The starting design is a 94-residue minibinder that rests two helices and neighboring loops against a glutathione transferase from Echinostomatoidea.

Target: MDKQHFKLWYFQFRGRAEPIRLLLTCAGVKFEDYQFTMDQWPTIKPTLPGGRVPLLDVTGPDGKLRRYQESMAIARLLARQFKMMGETDEEYYLIERIIGECEDLYREVYTIFRTPQGEKEAKIKEFKENNGPTLLKLVSESLESSGGKHVAGNRITLGDLFLFTTLTHVMETVPGFLEQKFPKLHEFHKYLPTSCSRLSEYLKKRAKTPF

Starting design: SKQAKLNAKYAEAIKKLMKSLDFNSLAQYAAEKALEAIKEGAPAEEIKALANQFAFLLRYDNSSSDDDFNFDDDDENSDFTEEQEEAIELAEEN

Structure prediction before any mutation:
Amino acid sequence: MDKQHFKLWYFQFRGRAEPIRLLLTCAGVKFEDYQFTMDQWPTIKPTLPGGRVPLLDVTGPDGKLRRYQESMAIARLLARQFKMMGETDEEYYLIERIIGECEDLYREVYTIFRTPQGEKEAKIKEFKENNGPTLLKLVSESLESSGGKHVAGNRITLGDLFLFTTLTHVMETVPGFLEQKFPKLHEFHKYLPTSCSRLSEYLKKRAKTPF
Amino acid sequence: SKQAKLNAKYAEAIKKLMKSLDFNSLAQYAAEKALEAIKEGAPAEEIKALANQFAFLLRYDNSSSDDDFNFDDDDENSDFTEEQEEAIELAEEN
């Protein structure tokens, strides 16, 4: 029986922690979701290895603490442990390909999110006319090459969860655009929670955050 | 009451800053949550915590190159007018 204790350190946001939360949730793994406020950060930061979050603390049955850094390294470690990183070399490749394409999208929408309000409309327009369609087309073609419901195989993997969180950010940051221009990606986004009851329940109860 | 007066000062300071500064979505969200809490009559400690979060973001949220919310001590923003600085300090007060 697994007696590991998981504690995830992050701000009160989805951000870089959300793929990790979704992965733990879909795997049915209990974890302490430690969400601190921004004003607590100066006190917390110097106590952490590397001074950065997300951080995952894992305490084993032996009482030993292991502290893992870097959001996607954490996510990949857990996905391997939960057998959610593909069952074949080809599935592994497909998962890594979609993650890479989504990282570019994530950075684009994060940049828009952090843009001052007076400049944001122009940044959104630039995204819609240039990099947005290019990146979303790549993601859409990658998903469709696998049948449109899962990034790889016929089960939820890290690829699906990272795609899902990235598309959520696109939909929130650039309202209406994904829904209108990339209906297959919108269909995937609606579908994925229906394939995992733990995910569906988590999303129903998840607090609203700006990112 | 003393608390109602303090809450009104917080709201005034936040609104003044919103008119004089151009925020990203994170700071805008924090300002709106603080104002909402004041309007709804939330407990004083909650209002203070939300005002402090907003003030923190104004002082330390000036990096856009990192795709994570990991603020650095060296990134403290100091580009405020004297009037803006006074409003920020009021929001920080405990």

Binder residues 22–26 lie along target F113–K120, helix 3 covers target M38, and an acidic loop sets F69 among the target's aromatic rings. All structures and changes in binding here are computed, not measured. Each step is compared with the incumbent, the best design so far.

## D22T/D67S

Binder D22 touches target P116 and hydrogen-bonds to the backbone of Q117 and G118, while binder D67 forms salt bridges with target R16 and R107. What does D22T/D67S do?

It brings a large predicted loss, with no reliable pose. Removing charge beside the arginines may contribute, but neither replacement is tested alone.

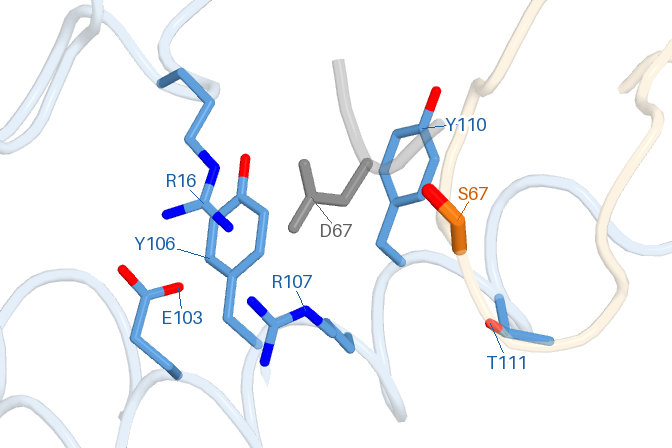
D67S laid onto the earlier pose near target R16, R107 and Y110, with the old side chain gray, the new orange and the target blue. Each close-up shows one of several predicted models, with close polar atoms joined by dashes; the text goes by what most predictions agree on, which may be fewer bonds.

## S25K/D61L

Binder S25 hydrogen-bonds to target F113, Q117 and K120, and binder D61 pairs with target R114. How does S25K/D61L fare?

This is expected to be a far weaker binder, and it cannot be placed with confidence. Adding positive charge and removing negative charge may both be costly beside this basic patch.

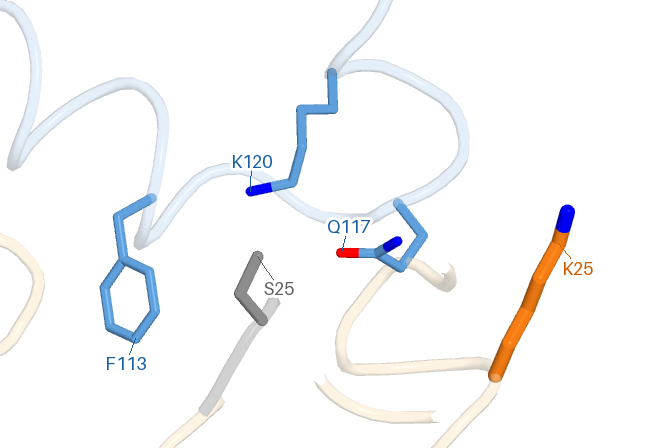
S25K laid onto the earlier pose, with target F113, Q117 and K120.

## Y29F

Binder Y29, in helix 2, leans on target P210. Does removing its hydroxyl with Y29F matter?

Predicted binding is about the same, so the start remains the incumbent. Phenylalanine still meets P210, suggesting that the ring supplies the contact.

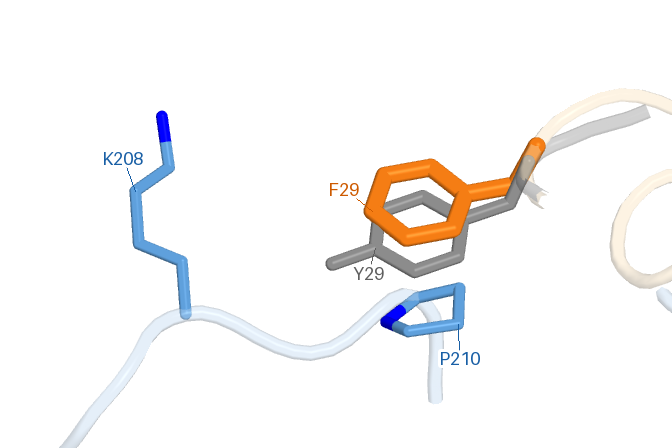
Y29F with target K208 and P210.

## N24D

Binder N24 sits in a loop against target R114. What happens when N24D gives it a charge?

A predicted gain makes this the incumbent. D24 forms a salt bridge with target R114 and touches T115. The new pairing probably helps, even as binder D61 loses its bridge to R114 and binder D67 its bridge to target R16.

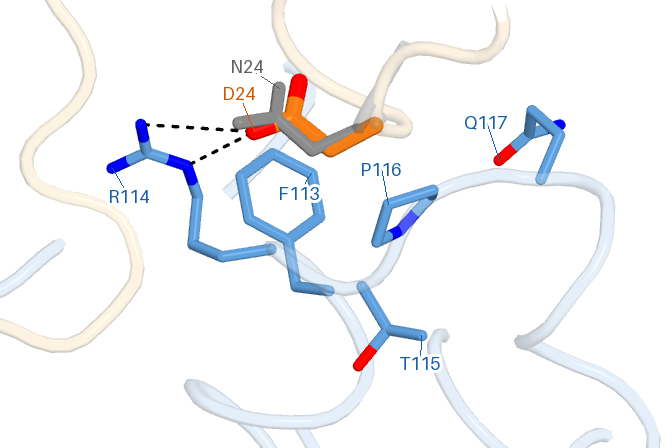
N24D with target F113 through Q117.

## F56V

Binder F56, in helix 3, covers target M38, D39 and P42. What follows from the smaller side chain of F56V?

The predicted loss is large, and no dependable pose emerges. Valine is probably too short to span the surface that the ring covers.

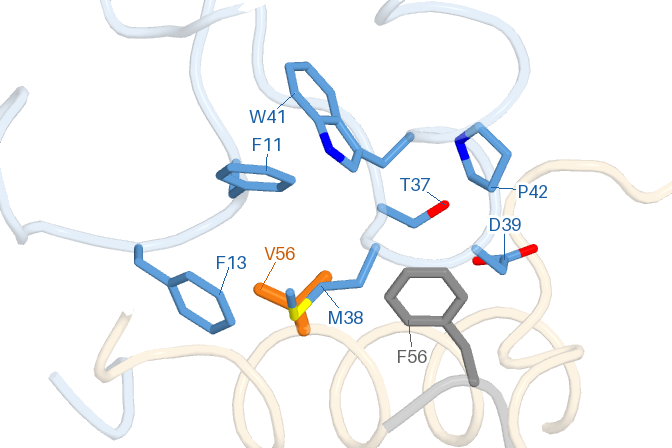
F56V laid onto the earlier pose near target M38, D39, W41 and P42.

## F23L

Binder loop residue F23 shares a backbone-to-backbone hydrogen bond with target Q117. Will F23L make a difference?

The variant is expected to be a stronger binder and becomes the incumbent. Leucine keeps the same bond, and the contacts do not explain the improvement.

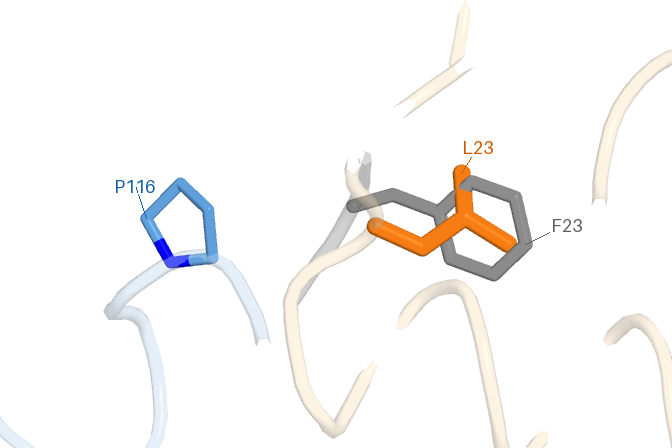
F23L beside target P116.

## A49S

Binder A49, in helix 3, has no lasting contact with the target. What comes of adding a hydroxyl through A49S?

The result is a predicted gain, and serine is carried forward. It hydrogen-bonds to target D39, so a small donor likely suits the space beside this acid.

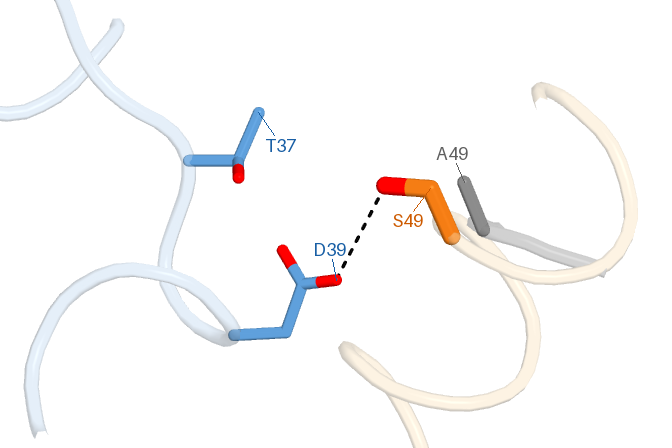
A49S with target T37 and D39.

## L57Y

Binder L57, also in helix 3, rests on target M38. How does the larger ring of L57Y compare?

Binding is predicted to hold level, and leucine stays. Tyrosine also rests on M38, its extra bulk finding no new partner.

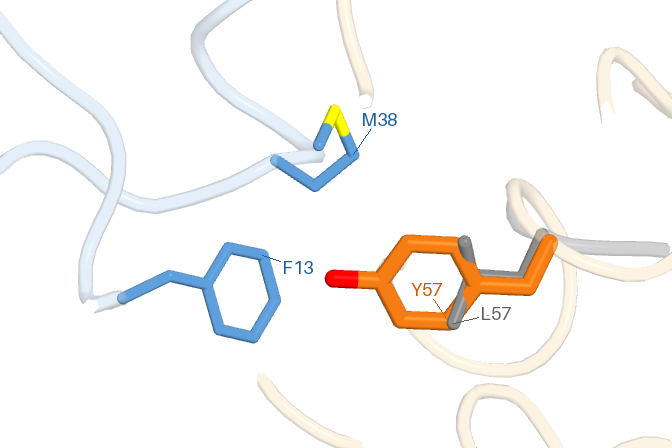
L57Y with target F13 and M38.

## S25R

Binder S25, in helix 2, sits against target F113 and hydrogen-bonds to Q117 and K120. What does S25R change?

Predicted binding changes little, and the incumbent stands. Arginine loses those two bonds but keeps the packing and backbone bond with F113, which may matter more. Positive charge here thus seems insufficient to explain the S25K/D61L result.

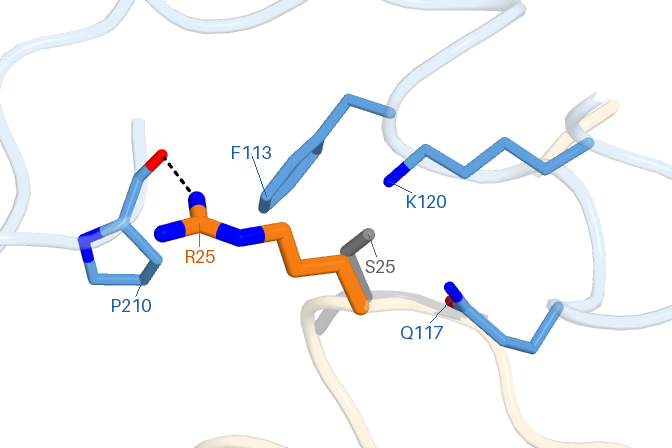
S25R with target F113, Q117, K120 and P210.

## D61G

Binder loop residue D61 now only grazes target R114. What if D61G removes its side chain?

This is expected to be a stronger binder, and it takes over as incumbent. The G61 backbone hydrogen-bonds to R114, binder N62 and S63 let go of that arginine, and binder D73 gains a salt bridge with target K45. Glycine's flexibility may let the loop settle more favorably.

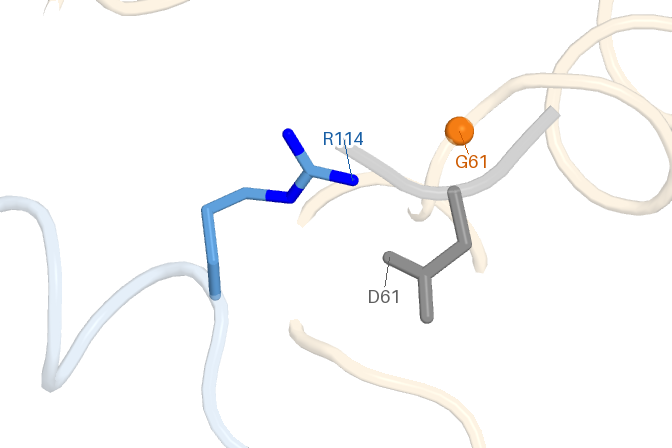
D61G beside target R114.

## D68T

Binder D68, in the acidic loop, lies against target R16. Where does the neutral replacement D68T lead?

No appreciable change is predicted, so aspartate remains. Threonine hydrogen-bonds to target R52 and, through its backbone, to target Y10, perhaps offsetting the missing charge.

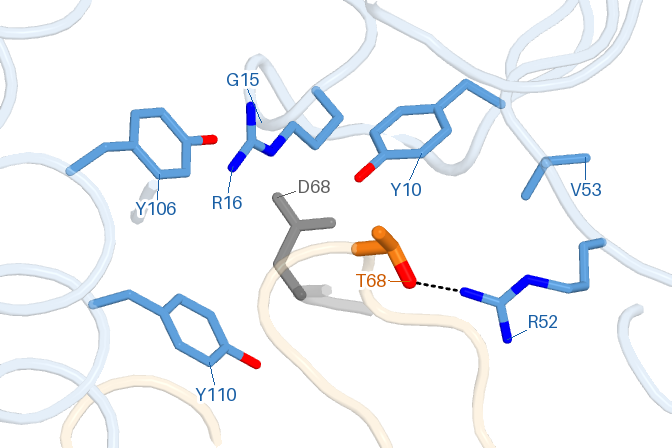
D68T near target Y10, R16 and R52.

## A91L

Binder A91, in helix 4, makes no stable target contact. Does A91L register?

The prediction is essentially a tie, and alanine stays. Leucine does not engage the target either, although a few contacts shift elsewhere.

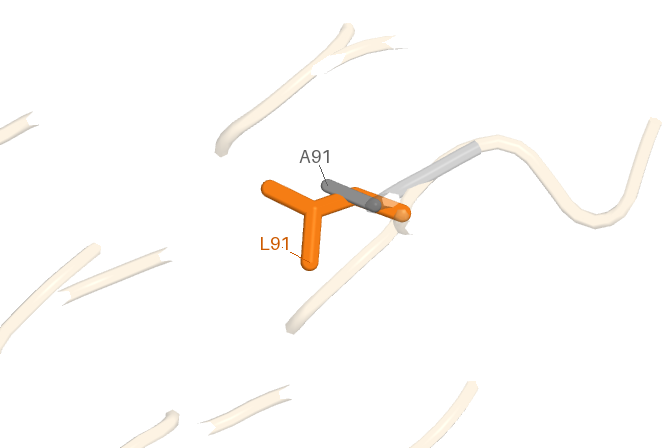
A91L, with no target residue near enough to draw.

## L23R

Binder L23 holds target Q117 backbone to backbone. How does the charged side chain of L23R fare?

It gives a predicted loss and is set aside. The backbone bond survives, as with phenylalanine and leucine, so it cannot explain their order. Arginine may be less welcome near this basic stretch of the target.

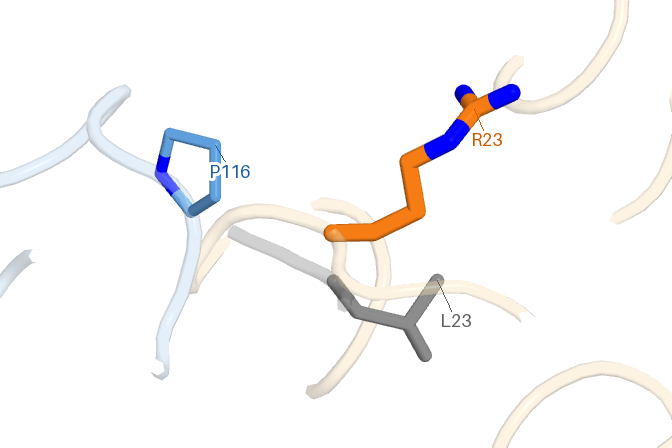
L23R beside target P116.

## L57V/D73P

Binder L57 touches target M38, and binder loop residue D73 pairs with target K45. What is the effect of L57V/D73P?

Together they yield a predicted gain, and both enter the incumbent. V57 keeps the M38 contact, while P73 trades the salt bridge for packing against target P42 and K45. Binder L26 also reaches M38, and binder F71 shifts its packing to target R114. Proline may steady the loop, but the credit cannot be divided.

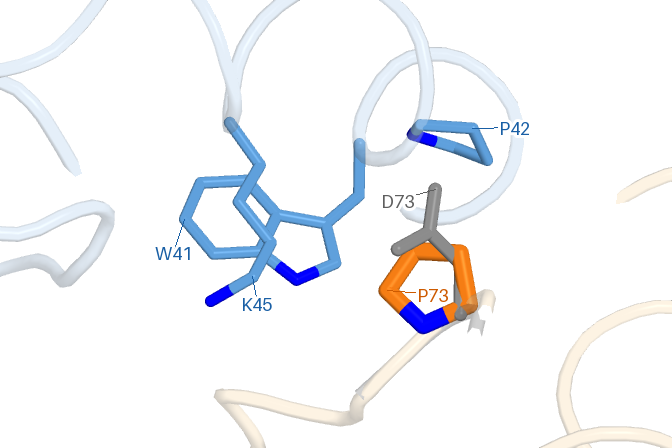
D73P with target W41, P42 and K45.

## D68V

Binder D68 touches target R16, and its backbone now hydrogen-bonds to target Y10. What happens with the nonpolar D68V?

A weaker binder is expected, so the incumbent holds. Valine contacts target R16, Y106 and Y110 but lacks the Y10 bond. Since the similarly shaped threonine is tolerated, this site seems to prefer a polar residue.

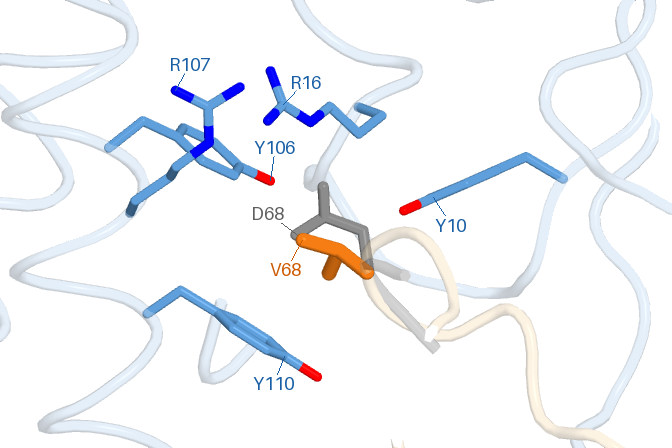
D68V near target Y10, R16, Y106 and Y110.

## D24N/N70G

Binder D24 pairs with target R114. Binder N70 nestles among target W41, R52 and V53, bonding to the V53 backbone. How does D24N/N70G compare?

The pair produces a predicted loss and is dropped. N24 exchanges the salt bridge for a bond to the R114 backbone, and G70 has no lasting contact. The earlier N24D result suggests that the charge matters, while the cost of N70G alone is unknown.

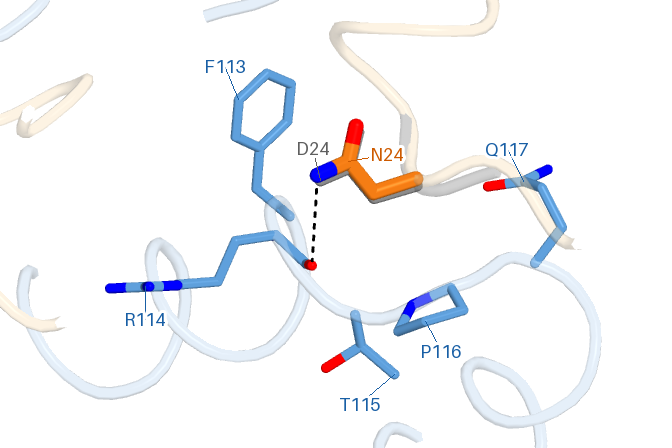
D24N with target F113 through Q117.

## A91L revisited

Binder A91 still lacks a steady target partner. With V57 and P73 in place, what does A91L do?

Predicted binding is again much the same, and the replacement is not kept. Leucine stays off the interface, which probably explains the indifference.

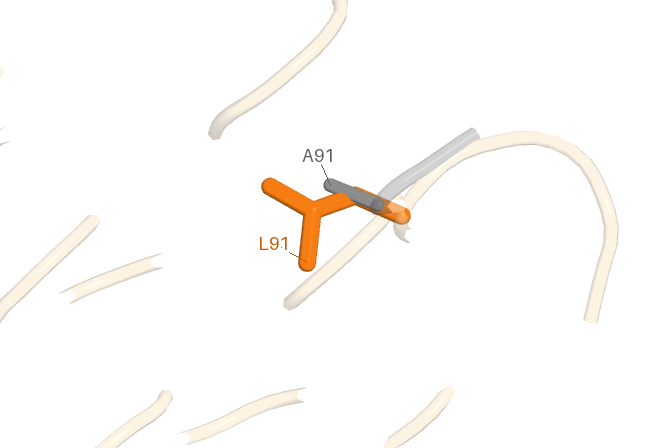
A91L, with no target residue within drawing range.

## What this target wants

The best design carries F23L/N24D/A49S/L57V/D61G/D73P and is expected to be a far stronger binder than the start, with a confidently modelled interface.

Final design: SKQAKLNAKYAEAIKKLMKSLDLDSLAQYAAEKALEAIKEGAPAEEIKSLANQFAFVLRYGNSSSDDDFNFDPDDENSDFTEEQEEAIELAEEN

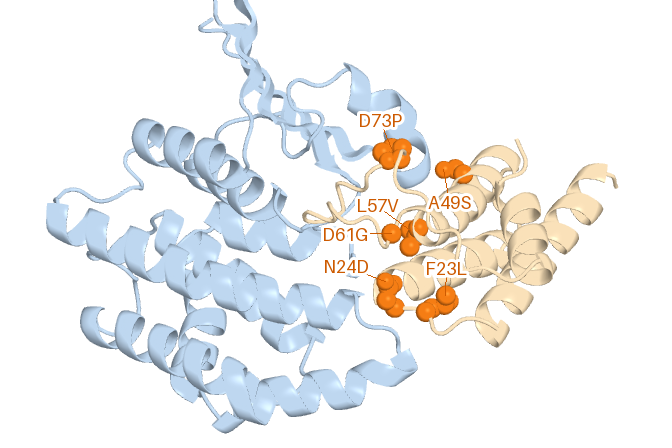
The final complex, with the target pale blue, the binder pale orange and side chains that differ from the start as orange spheres.

Around target R114 and Q117, the predictions favor a binder with leucine at 23, aspartate at 24 and glycine at 61. Along target M38–K45, they favor a large ring at 56, a small hydrogen-bond donor at 49, and valine at 57 together with proline at 73. Binder position 68 appears best kept polar. Binder L26 and F69 supply nonpolar contact with target F13 and F113, and binder N70 grips the target backbone, though none is tested alone.

Binder positions 25, 29 and 91 tolerate the single replacements tried. The predictions argue against valine at 56 or 68, arginine at 23, and the combinations D22T/D67S, S25K/D61L and D24N/N70G.